Student: What chemical problem does this site on the DUF551 domain-containing protein from Eubacterium pose?

Tutor: It mixes greasy side chains, glycines that leave the backbone accessible, and charges of both signs. A binder has to cover the greasy parts without stranding polar groups. All structures and effects here are computed, not measured.

Student: The target is: MPVQIDMKMPESCEACPFPSYGSHGIFCAAMKRYADIPEDEIWERRADDCPLVETEDRNWHVMADGDLPQKEDQYLVTISANGFVEVLKGFWKHGRMDFINEDGCYFDDLNLVATAWMKWPEPWEGAEK

The starting minibinder is: SRSPKYIQVVREAARYQLGEFGIEYSPEKEDALVAEVLRRFPKPIPPAEIRRFLRQLLREAQQ

In the first round, is E49W predicted to bind less well than the starting design?

Tutor: Yes, weaker binding is predicted. The binder's E49, in helix 3, rests against target V113. With tryptophan there is no reliable pose, so I can only infer that the ring is too bulky.

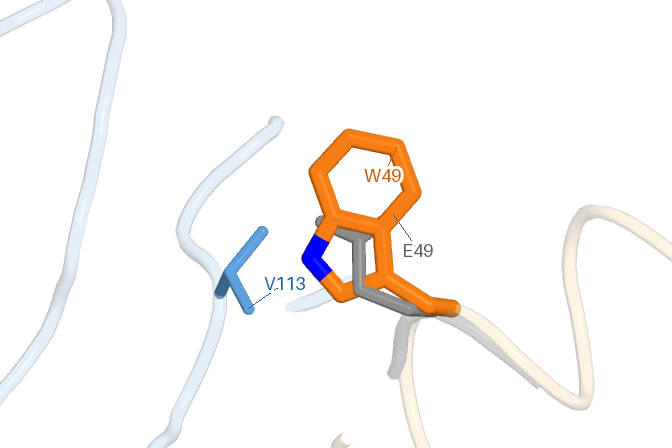
E49W near target V113, with the old side chain gray, the new one orange and target residues blue. Dashes in these pictures mark polar contacts in a single prediction; some don't hold up in repeat predictions, and the text doesn't count them.

Student: How would you rate P44I, I45F and A48P together?

Tutor: Very harmful, the prediction says. The binder's loop residues P44 and I45 meet target A64, the latter only lightly, while A48 sits against target V113. The variant's placement is uncertain. A bulkier loop or a second consecutive proline in helix 3 could be responsible.

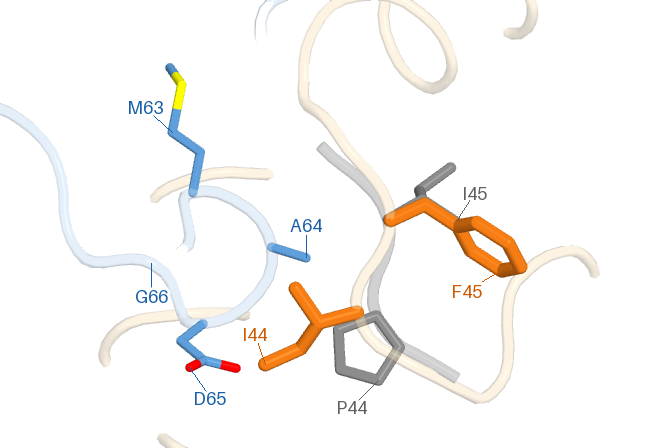
P44I and I45F overlaid on the earlier pose, near target M63, A64, D65 and G66.

Student: Do E12L and R51K weaken or strengthen predicted binding?

Tutor: They are predicted to weaken it, leaving no trustworthy pose. In the lead, helix 1's E12 lies against target M97. R51, in helix 3, hydrogen-bonds to the backbone of target R96 and M97 and forms salt bridges with D98 and D108. Lysine keeps the charge but offers fewer hydrogen bonds, though either edit could be the cause.

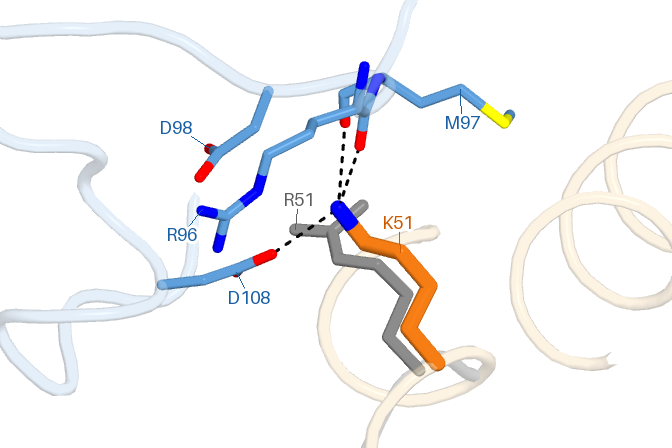
R51K near target R96, M97, D98 and D108.

Student: Is A13S with P47M expected to bind less well than the current lead?

Tutor: Yes, much weaker binding is expected. The binder's A13 grazes target M97, and P47 sits against target M63 at the start of helix 3. No dependable pose emerges; losing proline's compact, rigid ring is one possible reason.

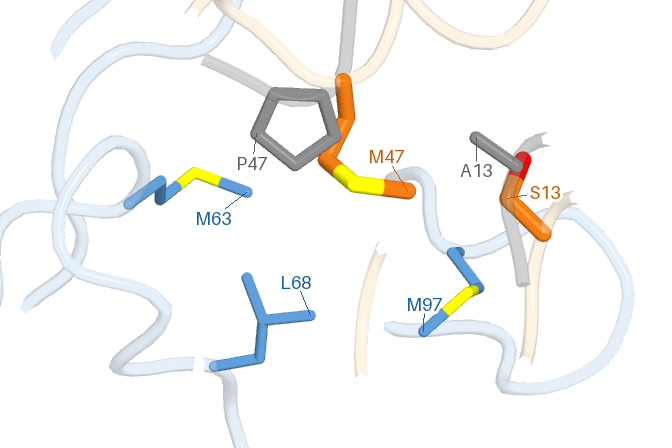
P47M and A13S near target M63, L68 and M97.

Student: How does V9T rate?

Tutor: Most likely neutral for predicted binding. V9, in helix 1, nestles against target G66, L68 and M97. Threonine is similar in shape but more polar, and only brushes them. That looser contact has no clear cost.

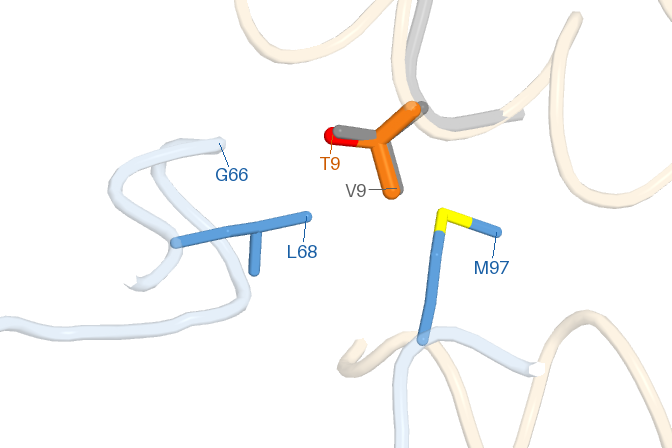
V9T near target G66, L68 and M97.

Student: Which way do V9E, P44L and E49K move computed binding?

Tutor: They weaken it greatly in the prediction. These binder positions face the target's L68 and M97 patch, A64 and V113, respectively, and the variant cannot be placed reliably. Burying glutamate in a greasy patch is a plausible penalty, but it isn't isolated.

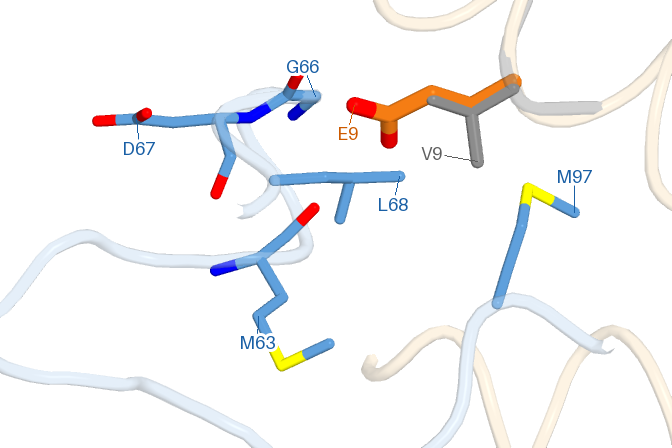
V9E overlaid on the earlier pose, near target G66, L68 and M97.

Student: Would V9M be expected to bind less well?

Tutor: No, better binding is expected, and it becomes the current lead. Like valine, methionine lies against target G66, L68 and M97, but its longer, flexible chain may fit them more closely. Elsewhere, binder Y6 gains contact with target A64, while binder P46 leaves target V113.

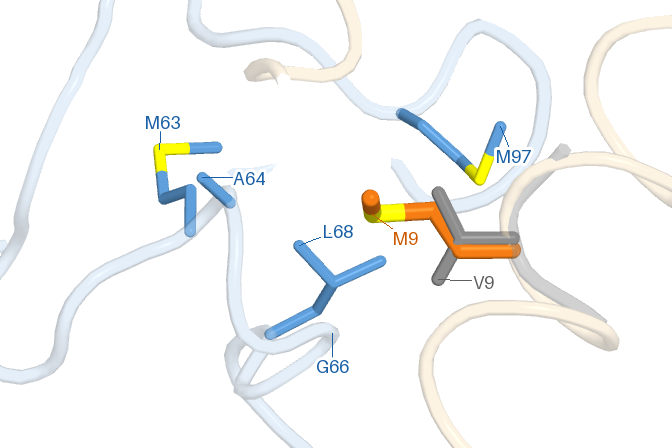
V9M near target A64, G66, L68 and M97.

Student: How would you rate E12P with R51K?

Tutor: Very harmful to predicted binding, with no credible pose. Proline at the binder's M97-facing position 12 probably disrupts helix 1, and lysine may not sustain R51's polar network. R51K has now appeared in two variants predicted to be weaker, but never alone.

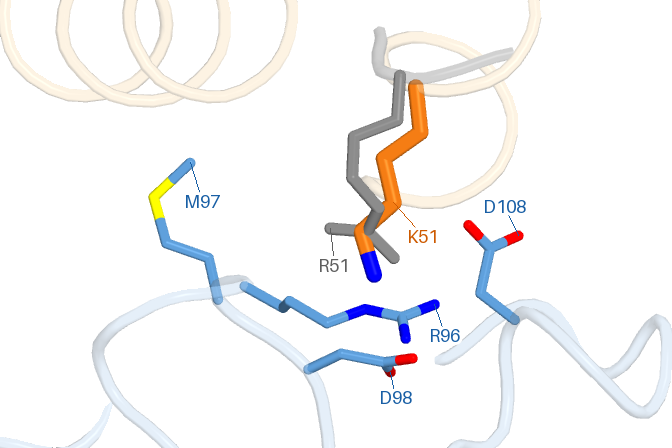
R51K overlaid on the earlier pose, near target R96, M97, D98 and D108.

Student: Do E12Y, V34A and P44G weaken or strengthen modelled binding?

Tutor: They strengthen it in the prediction, and all three carry forward. Y12 keeps glutamate's contact with target M97, also covers G95 and hydrogen-bonds to its backbone. Tyrosine suits such a spot, offering both a flat ring and a hydroxyl. Binder position 34, in helix 2, has no lasting target contact either way, and G44 only skims target A64. Binder S3 gains a hydrogen bond to the backbone of target D65, and Y6 now meets D65 and G66. Y12 is an attractive explanation, but the edits came together.

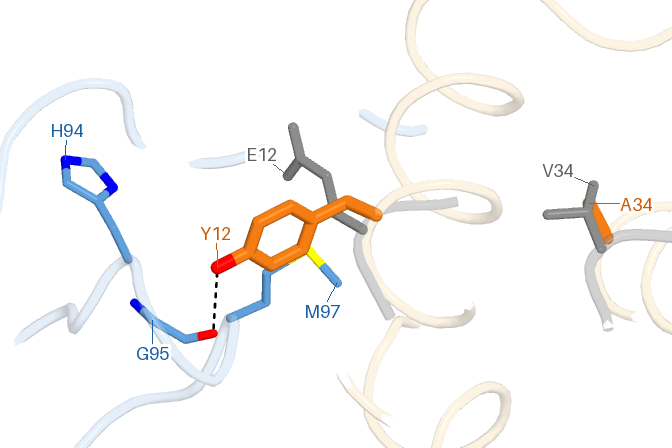
E12Y and V34A, with target H94, G95 and M97.

Student: Is Y6F predicted to bind less well than the current lead?

Tutor: Yes, weaker binding is expected. In helix 1, Y6 lies along target A64, D65 and G66, whereas phenylalanine keeps only D65. New contacts, from binder P46 to target A64 and V113 and from binder R52 to target D108, don't compensate. The hydroxyl may suit this polar edge, although it shows no hydrogen bond to the target.

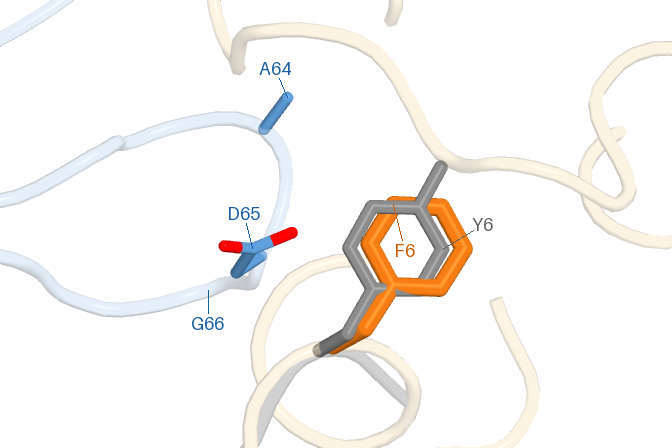
Y6F near target A64, D65 and G66.

Student: How does M9R rate?

Tutor: Very harmful, according to the prediction. Methionine's place against target G66, L68 and M97 goes to a charged side chain, and the pose becomes unreliable. With valine, threonine and methionine all workable, I infer that this patch disfavors charge.

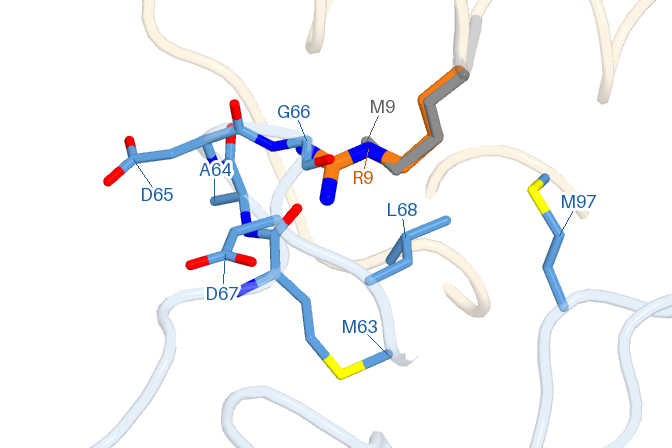
M9R overlaid on the earlier pose, near target G66, L68 and M97.

Student: Is I45P expected to weaken or strengthen binding?

Tutor: It sharply weakens predicted binding, and no dependable pose remains. The binder's I45 only grazes target M63 and A64, so its contacts explain little. A third proline in a row may distort the loop leading into helix 3.

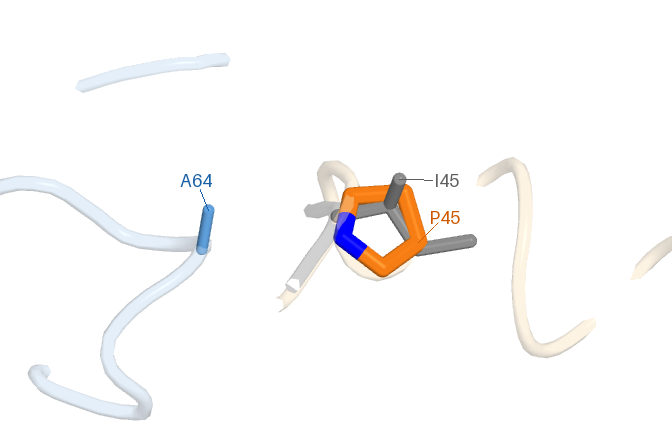
I45P near target A64.

Student: Would R2P be expected to bind less well?

Tutor: No, better binding is predicted, and it joins the lead. Neither residue holds a target contact from this spot near the binder's N-terminus. Binder P46 gains target A64, V113 and T115, while Y6 loses A64, D65 and G66, so those Y6 contacts seem dispensable. Proline may stiffen the terminus, but the contacts don't settle the cause.

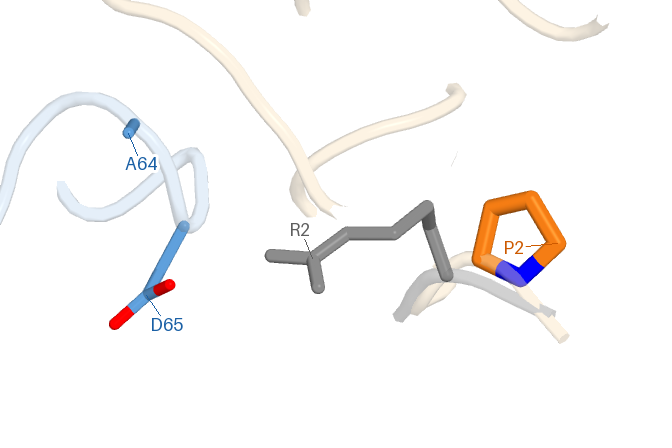
R2P near target A64 and D65.

Student: How would you rate S3V, Y12R and P46F?

Tutor: Very harmful, as computed. V3 loses serine's hydrogen bond to the backbone of target D65. R12 retains tyrosine's contacts with the H94 backbone and M97 but loses G95 entirely. F46 adds target M63 to proline's partners, and binder I45 gains a backbone hydrogen bond with target A64. These gains may not offset the losses around helix 1.

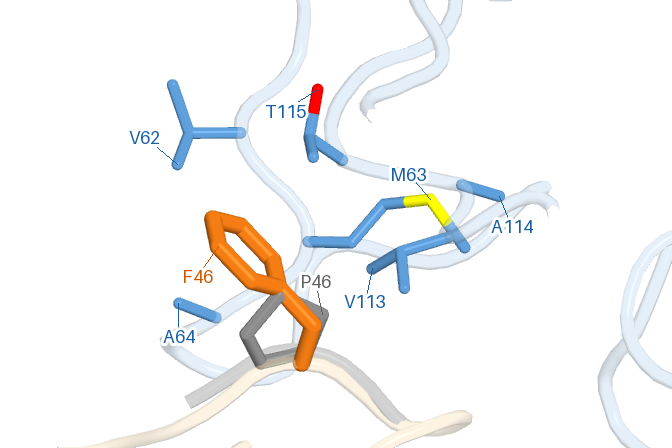
P46F near target M63, A64, V113 and T115.

Student: Which way do Q8E and Q17E move computed binding?

Tutor: They strengthen predicted binding, and both are kept. These helix 1 positions make no sustained target contact before or after. Binder R51 now lies against the like-charged target R96 and loses its hydrogen bond to M97, while binder P46 leaves target A64 and A48 leaves V113. None of that explains the gain. Added negative charge might stabilize the arginine-rich binder.

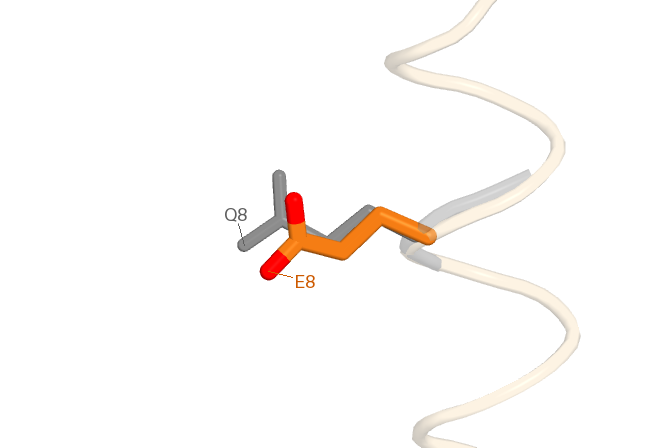
Q8E, with no target residue close enough to be drawn.

Student: Is the variant with Y16N, P46L and R55Y expected to bind less well than the current lead?

Tutor: Yes, far weaker binding is predicted. In helix 1, N16 trades tyrosine's cover of target G95 and R96 for a hydrogen bond to the G95 backbone. L46 reaches target M63 and A64 and keeps T115, but leaves V113. In helix 3, Y55 gives up arginine's salt bridge with target D108. Binder M9 also loses target M97, and Y12 loses G95. With so much disturbed, no single edit can be blamed.

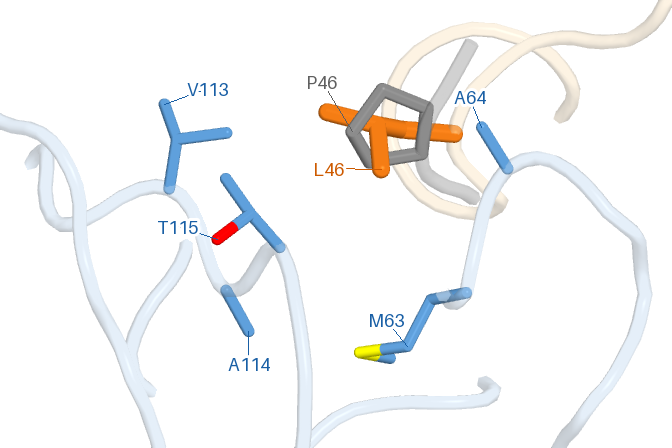
P46L near target M63, A64, V113 and T115.

Student: Which design comes out best overall?

Tutor: The one carrying R2P, Q8E, V9M, E12Y, Q17E, V34A and P44G. It has a confidently modelled interface and is predicted to bind far better than the start: SPSPKYIEMVRYAARYELGEFGIEYSPEKEDALAAEVLRRFPKGIPPAEIRRFLRQLLREAQQ

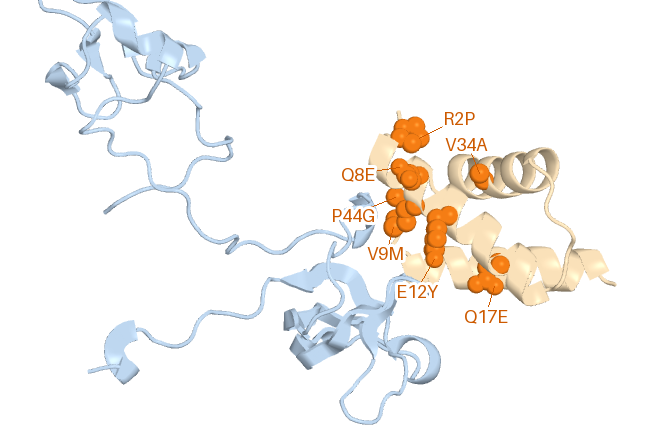
The final complex, with the target pale blue, the binder pale orange and side chains that differ from the start as orange spheres.

Student: So what does this target want from a binder?

Tutor: The predictions favor an uncharged side chain at binder position 9, with methionine the best tried, against target G66, L68 and M97. The best design lays Y12 and Y16 over the target's H94 to M97 stretch and hydrogen-bonds S3 to the D65 backbone. Its compact P46 and P47 cover target V113, T115 and M63, while R51, R52 and R55 pair with target D108. Most of those residues were changed only in combination, if at all, so their individual worth is uncertain.

The clearest things to avoid at the binder's interface are arginine at 9, proline at 45, tryptophan at 49 and phenylalanine in place of Y6. More tentatively, the predictions favor keeping R51 and avoiding bulk at 46 and 47.